# Side-chain substitutions in a nanobody against a DUF1841 family protein

The target is a DUF1841 family protein from Bacteroidota.

Target sequence: MNAKEVLKQQFMAIVNNQLREGEPPETALALQRLVGEGYAEADARAMIAQCVAVEIYQVMQNEEPFNLARYLRNLSNLPQTPEES

Starting nanobody, numbered sequentially along the chain: QVQLQESGGGLVQAGGSLRLSCAASGRTSSIDLMGWYRQAPGKERELVATIFRGGATKYADSVRGRFTIARDNAKNTVYLQMNSLNPEDTAVYYCNAITLGRGLGDTVHYWGQGTQVTVSS

The predicted pose of the binder on its target:
Amino acid sequence: MNAKEVLKQQFMAIVNNQLREGEPPETALALQRLVGEGYAEADARAMIAQCVAVEIYQVMQNEEPFNLARYLRNLSNLPQTPEES
Amino acid sequence: QVQLQESGGGLVQAGGSLRLSCAASGRTSSIDLMGWYRQAPGKERELVATIFRGGATKYADSVRGRFTIARDNAKNTVYLQMNSLNPEDTAVYYCNAITLGRGLGDTVHYWGQGTQVTVSS
Repeated sequence: MNAKEVLKQQFMAIVNNQLREGEPPETALALQRLVGEGYAEADARAMIAQCVAVEIYQVMQNEEPFNLARYLRNLSNLPQTPEES
Repeated sequence: QVQLQESGGGLVQAGGSLRLSCAASGRTSSIDLMGWYRQAPGKERELVATIFRGGATKYADSVRGRFTIARDNAKNTVYLQMNSLNPEDTAVYYCNAITLGRGLGDTVHYWGQGTQVTVSS
């Protein structure tokens, strides 16, 4: 498993924690919406994980806090590719 | 609260090796990422290496293949093994821990005091 796939698994783990804890609730709502639109659950989870990855990269690279407003906006726009701005 | 204590910095000749250690104390169970950043004179602080709670690692391109990050969960300590050092690696190295919080909006960075690494030619 290459380094990018291992990182994706970590972002998937963050999504799973959000779903288990129900926080933020928008993560579960996005998953339910995407599955209802016909996406496989694994693909919907991967799309949500991309939104998490945007935030985690900003936290690591730019020493910024996780931007909840951007995360929620990106979730609502899926399957569009998450925006970094 | 998380406190970080670095050790292991110093002066080393080019081609040499150093091992940095960072011990975490306090609410260590809340830490999601631990890692190392560095700041050379006149430059912005940059990510060197980080390790996730689950063990995945990420390295800056400039150190890939030369540096290895590892975590000892029993001691809440991360190590940075630095091999094949060159003068460009000269910097203050800072240990960092990140807690993401429940909603991920409670992200907090914790920083050590920094340890100087100097690589002479």

All structures and binding effects described here are computed, and none has been tested experimentally.

## CDR2 and CDR3 along the target's N-terminal segment

The first candidate combines Gly54Asp in CDR2 with Gly105Arg in CDR3 and is predicted to bind more tightly than the starting nanobody. Gly105 only grazes target Phe66, whereas arginine forms a salt bridge with target Glu23 and lies against Leu68. Asp54 keeps a backbone hydrogen bond to target Gln10 and adds packing there, while binder Phe52 gains contact with target Met60. The charge pair plausibly helps, but neither substitution is tested alone. Both are carried forward.

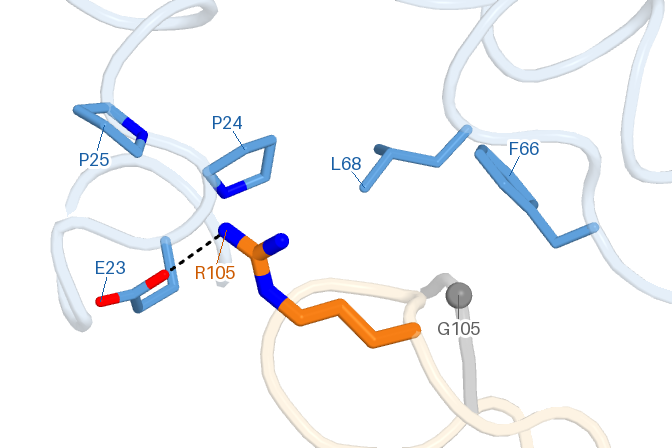
Gly105Arg beside target Glu23, Phe66 and Leu68, with the old residue in gray, the new in orange and target residues in blue. In every panel, a dashed line is a polar contact in that particular model; the description keeps to bonds found in a majority of the models.

Leu104Gln, in CDR3, is computed to be strongly favorable. Leucine rests against target Gln18 and Phe66; glutamine keeps the Phe66 contact and hydrogen-bonds to Gln18. An amide probably suits this partly polar site better than a hydrocarbon does. Binder Arg102 also gains a hydrogen bond to the backbone of target Glu21, while binder Leu100 leaves target Ile56. This becomes the best design so far.

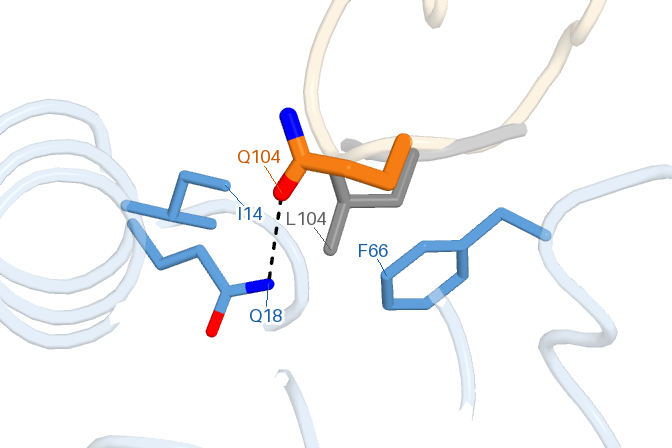
Leu104Gln with target Ile14, Gln18 and Phe66.

With Ala56Gly in CDR2, predicted binding is essentially unchanged. Alanine sits against target Gln10, while glycine only brushes Val6 and Gln10, suggesting that the methyl group contributes little. The substitution is not adopted.

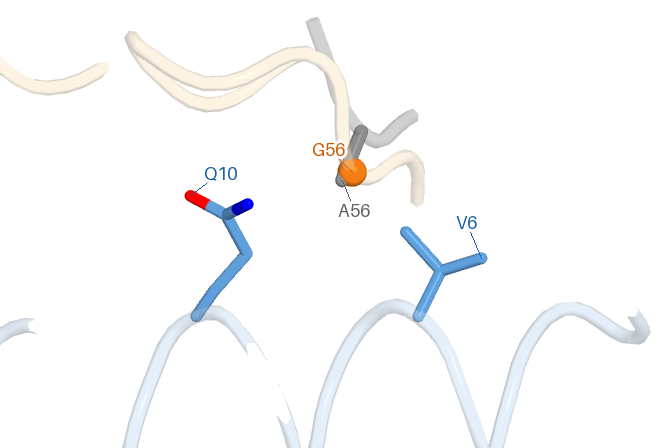
Ala56Gly with target Val6 and Gln10.

The Ala56Leu candidate is expected to be a weaker binder. Leucine adds contact with target Gln9, and its backbone hydrogen-bonds to Gln10, but binder Phe52 loses target Leu7 and Met60. Extra bulk here may unseat the nearby aromatic ring, and alanine stays.

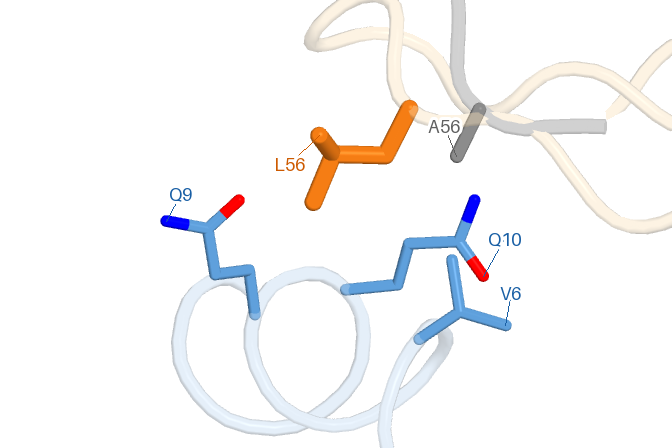
Ala56Leu with target Val6, Gln9 and Gln10.

## The surface from target Ile56 to Leu68

Together, Ile98Val and Arg105Val in CDR3 greatly reduce predicted binding. Val98 still meets target Val59, and Val105 lies against target Phe66 and Leu68, but the Glu23 salt bridge is gone. Binder Arg102 and Gln104 also lose their hydrogen bonds. New nonpolar contacts apparently fail to replace these polar ones, although the shorter side chain at 98 may share responsibility. Neither substitution is kept.

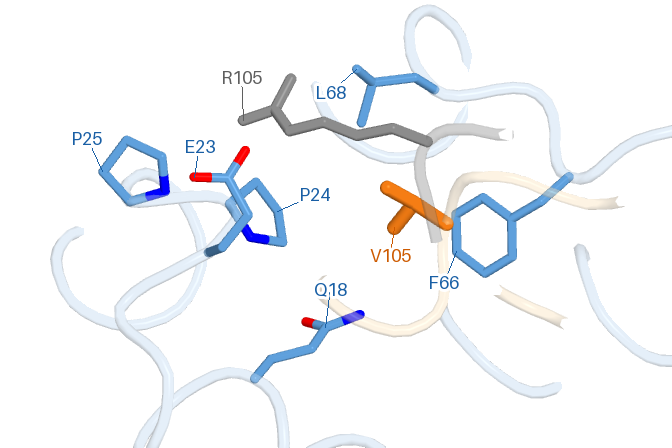
Arg105Val with target Gln18, Glu23, Phe66 and Leu68.

Pairing Lys58Tyr in CDR2 with Arg105Trp is computed to be strongly unfavorable. Lys58 lies along target Leu7, Tyr57 and Met60; tyrosine retains only Leu7 and adds a hydrogen bond to Gln61. Trp105 covers target Pro24, Phe66 and Leu68 but offers no charge to Glu23, and the hydrogen bonds from binder Arg102 and Gln104 disappear again. Arginine may help position this stretch of CDR3, though neither replacement isolates its role. The pair is discarded.

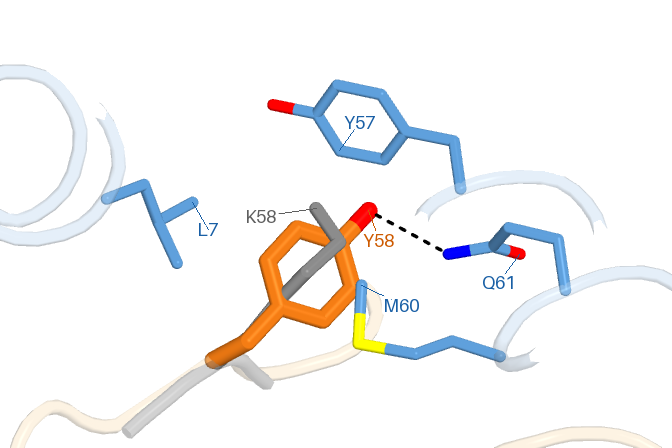
Lys58Tyr with target Leu7, Tyr57, Met60 and Gln61.

A candidate carrying Thr50Arg and Phe52Leu in CDR2 and Thr107Arg in CDR3 is predicted to bind far more weakly. In the best design so far, Thr50 touches target Met60, Phe52 occupies a largely hydrophobic patch, and Thr107 meets target Pro65 and hydrogen-bonds to the Phe66 backbone. The variant cannot be placed reliably on the target, so its contacts are unknown, and it is set aside.

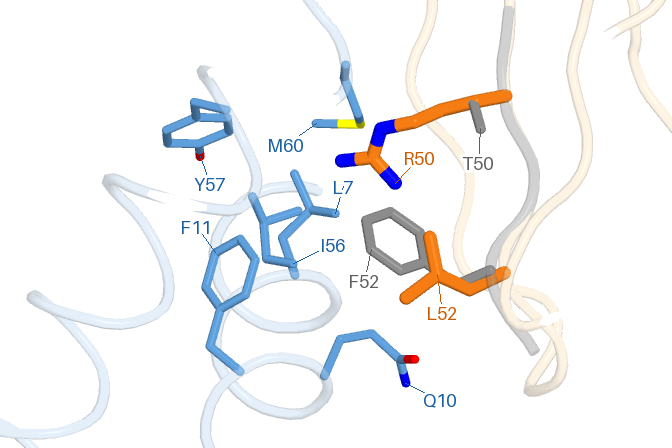
Phe52Leu and Thr50Arg overlaid on the earlier design's pose, with target Leu7, Phe11, Ile56 and Met60.

Phe52Leu alone sharply reduces predicted binding. The phenyl ring spans target Leu7, Gln10, Phe11, Ile56 and Met60, linking two helical segments, and leucine yields no dependable binding mode. Hydrophobicity alone seems insufficient without the ring's broad, flat surface. Phe52 is retained.

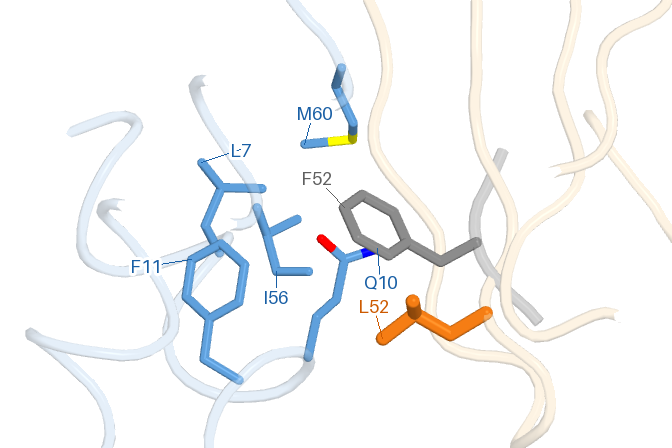
Phe52Leu with target Leu7, Gln10, Phe11, Ile56 and Met60.

His109Met, in CDR3, is expected to give a much weaker binder. Histidine contacts target Val59 and Glu63 and hydrogen-bonds to the Glu64 backbone. Flexible methionine lacks that polar ring, which may explain the loss, but its complex is too uncertain to interpret. Histidine stays.

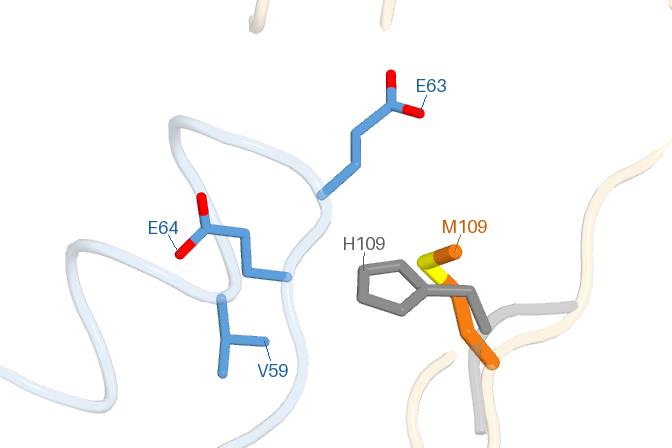
His109Met overlaid on the earlier design's pose, with target Val59, Glu63 and Glu64.

Lys58His leaves predicted binding about the same. Histidine gives up lysine's contacts with target Leu7 and Tyr57, keeps Met60 and hydrogen-bonds to Gln61. The backbone of binder Asp54 also recovers its bond to target Gln10, which the best design so far lacks. Gains and losses appear to balance, and lysine remains.

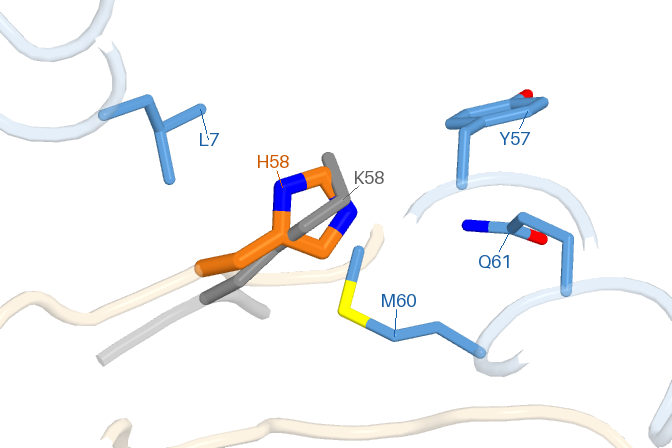
Lys58His with target Leu7, Tyr57, Met60 and Gln61.

## The flanks of CDR2 and CDR3

The combination of Asp54Gly, Ala56Gly and Asp106Asn improves predicted binding. Position 54 returns to glycine, exchanging packing against target Gln10 for a backbone hydrogen bond, and Gly56 has little contact. Neither aspartate nor asparagine at 106 engages the target consistently. Elsewhere, binder Gln104 gains target Ile14, while binder Tyr37 loses its packing against target Met60. Removing two negative charges may suit this glutamate-rich surface, but the contacts offer no clear explanation. All three substitutions are carried forward.

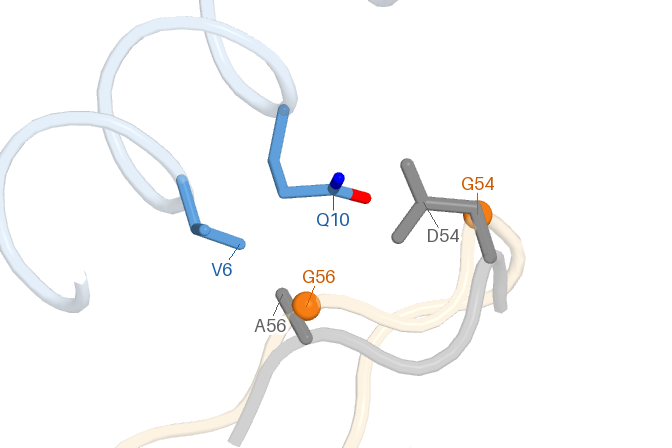
Ala56Gly and Asp54Gly with target Val6 and Gln10.

On this background, Lys58Tyr alone is computed to be strongly unfavorable. Lysine's contacts with target Tyr57 and Met60 give way to contacts with Ala3 and Leu7 and a hydrogen bond to Gln61. In CDR3, Arg102 loses its bond to target Glu21, and Gln104 its packing against target Ile14 and Phe66. The tyrosine may shift how the whole nanobody sits, and it is not kept.

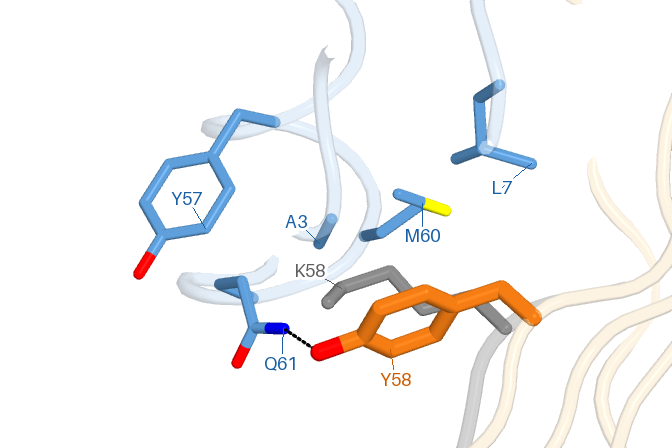
Lys58Tyr with target Ala3, Leu7, Tyr57, Met60 and Gln61.

With Thr107Asn, the nanobody is predicted to bind much more weakly. Threonine rests on target Pro65 and hydrogen-bonds to the Phe66 backbone, whereas asparagine gives no trustworthy complex. Since both are polar, threonine's compact, branched shape probably matters, and it is retained.

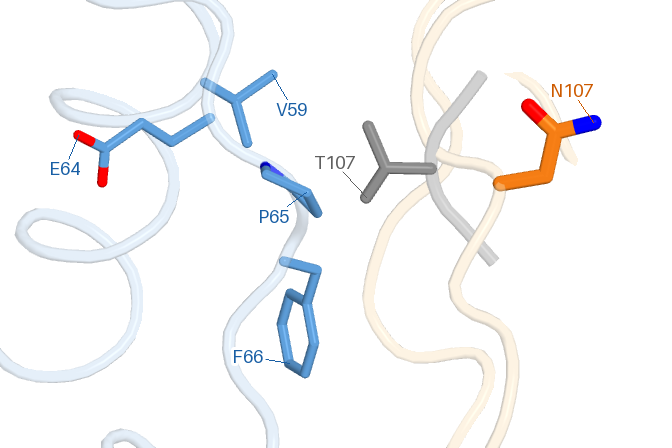
Thr107Asn with target Val59, Glu64, Pro65 and Phe66.

When Arg53Ser accompanies Lys58Tyr, predicted binding is roughly unchanged. Neither residue at binder position 53 holds a stable target contact. Tyr58 again reaches target Ala3, Leu7 and Gln61, but now also touches Met60, as does binder Leu47, while binder Gly54 loses its bond to target Gln10. Both tolerated candidates altered at position 58 keep its Met60 contact and both weakened ones lose it, suggesting that this contact matters. How Ser53 compensates is unclear, and the pair is not adopted.

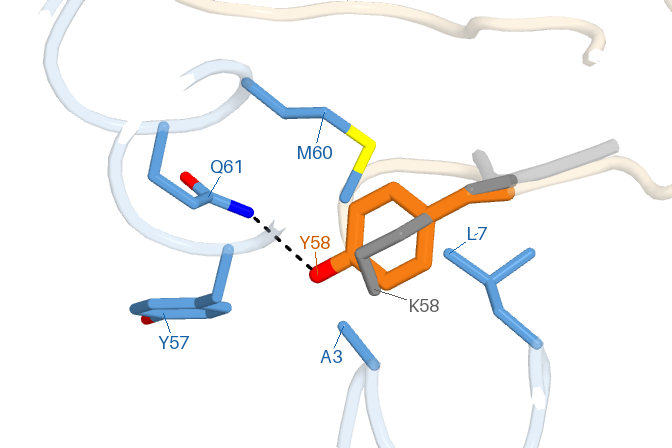
Lys58Tyr in the Arg53Ser candidate, with target Ala3, Leu7, Met60 and Gln61.

Gln104Gly with His109Phe is expected to produce a far weaker binder. The first substitution removes the side chain that bonds to target Gln18 and touches Ile14 and Phe66; the second replaces a polar ring beside target Glu63 with a nonpolar one. Either could be costly, and no reliable arrangement emerges for the variant. Both are dropped.

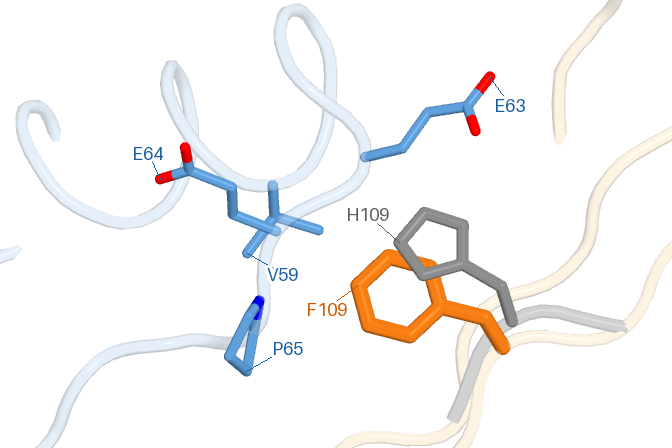
His109Phe overlaid on the earlier design's pose, with target Val59, Glu63, Glu64 and Pro65.

Introducing Arg102Lys, Gln104Tyr and Thr107Tyr together greatly reduces predicted binding. Lys102 forms a salt bridge with target Glu21 but gives up arginine's bond to that residue's backbone and its contact with Glu23. Both tyrosines touch target Phe66, yet the hydrogen bonds to Gln18 and the Phe66 backbone are lost. Aromatic packing seems a poor exchange for these directional interactions, though the individual effects cannot be separated. None is kept.

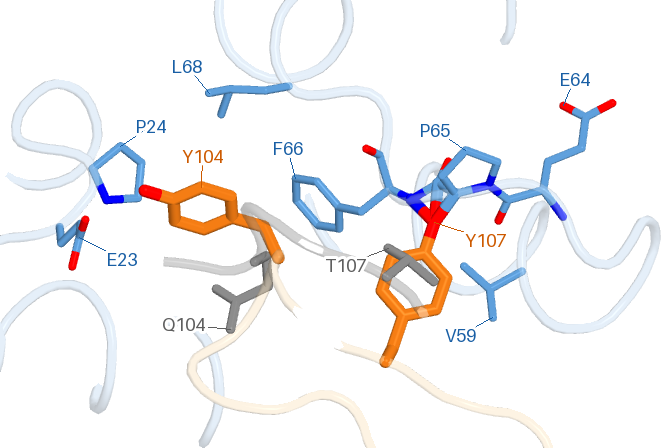
Gln104Tyr and Thr107Tyr with target Glu23, Val59, Pro65 and Phe66.

Thr57Asn in CDR2 combined with Ile98Ala is computed to be strongly unfavorable. Thr57 only skims target Leu7, while Ile98 presses against target Val59. Shortening Ile98 is a plausible cause, but it is never tested alone, and this variant's placement is uncertain. The best design so far stands.

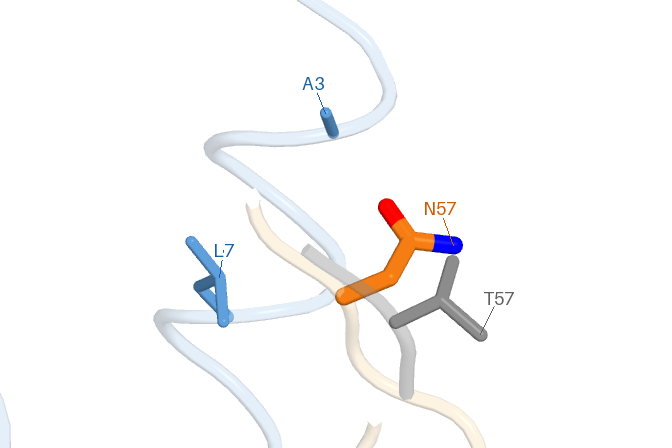
Thr57Asn with target Ala3 and Leu7.

## The interface as a whole

The best design overall carries Ala56Gly, Leu104Gln, Gly105Arg and Asp106Asn. Its interface is modeled with confidence, and it is predicted to bind far more tightly than the starting nanobody.

Final sequence: QVQLQESGGGLVQAGGSLRLSCAASGRTSSIDLMGWYRQAPGKERELVATIFRGGGTKYADSVRGRFTIARDNAKNTVYLQMNSLNPEDTAVYYCNAITLGRGQRNTVHYWGQGTQVTVSS

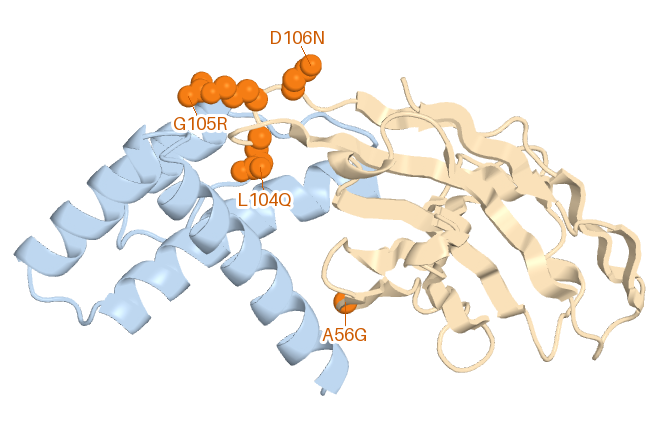
The final complex, with the target in pale blue, the binder in pale orange and side chains that differ from the start as orange spheres.

The predictions favor a hydrophobic center bordered by specific polar contacts. At the center, the binder's aromatic Phe52 spans the target helices, Ile98 covers target Val59, and binder Leu33, Thr50 and Lys58 surround target Met60. At the border, they favor an amide at 104 for target Gln18, arginines at 102 and 105 for the target's Glu21 backbone and Glu23, threonine at 107 for the target's Phe66 backbone, and histidine at 109 beside target Glu63. The framework also takes part: Tyr37 bonds to the backbone of target Met60, and Arg45 and Trp111 engage target Glu63.

The predictions disfavor bulk at binder position 56, loss of the ring at 52, replacements at 58 that abandon target Met60 and, less certainly, shorter side chains at 98. They also argue against trading the hydrogen bonds and salt bridge of CDR3 for more nonpolar surface.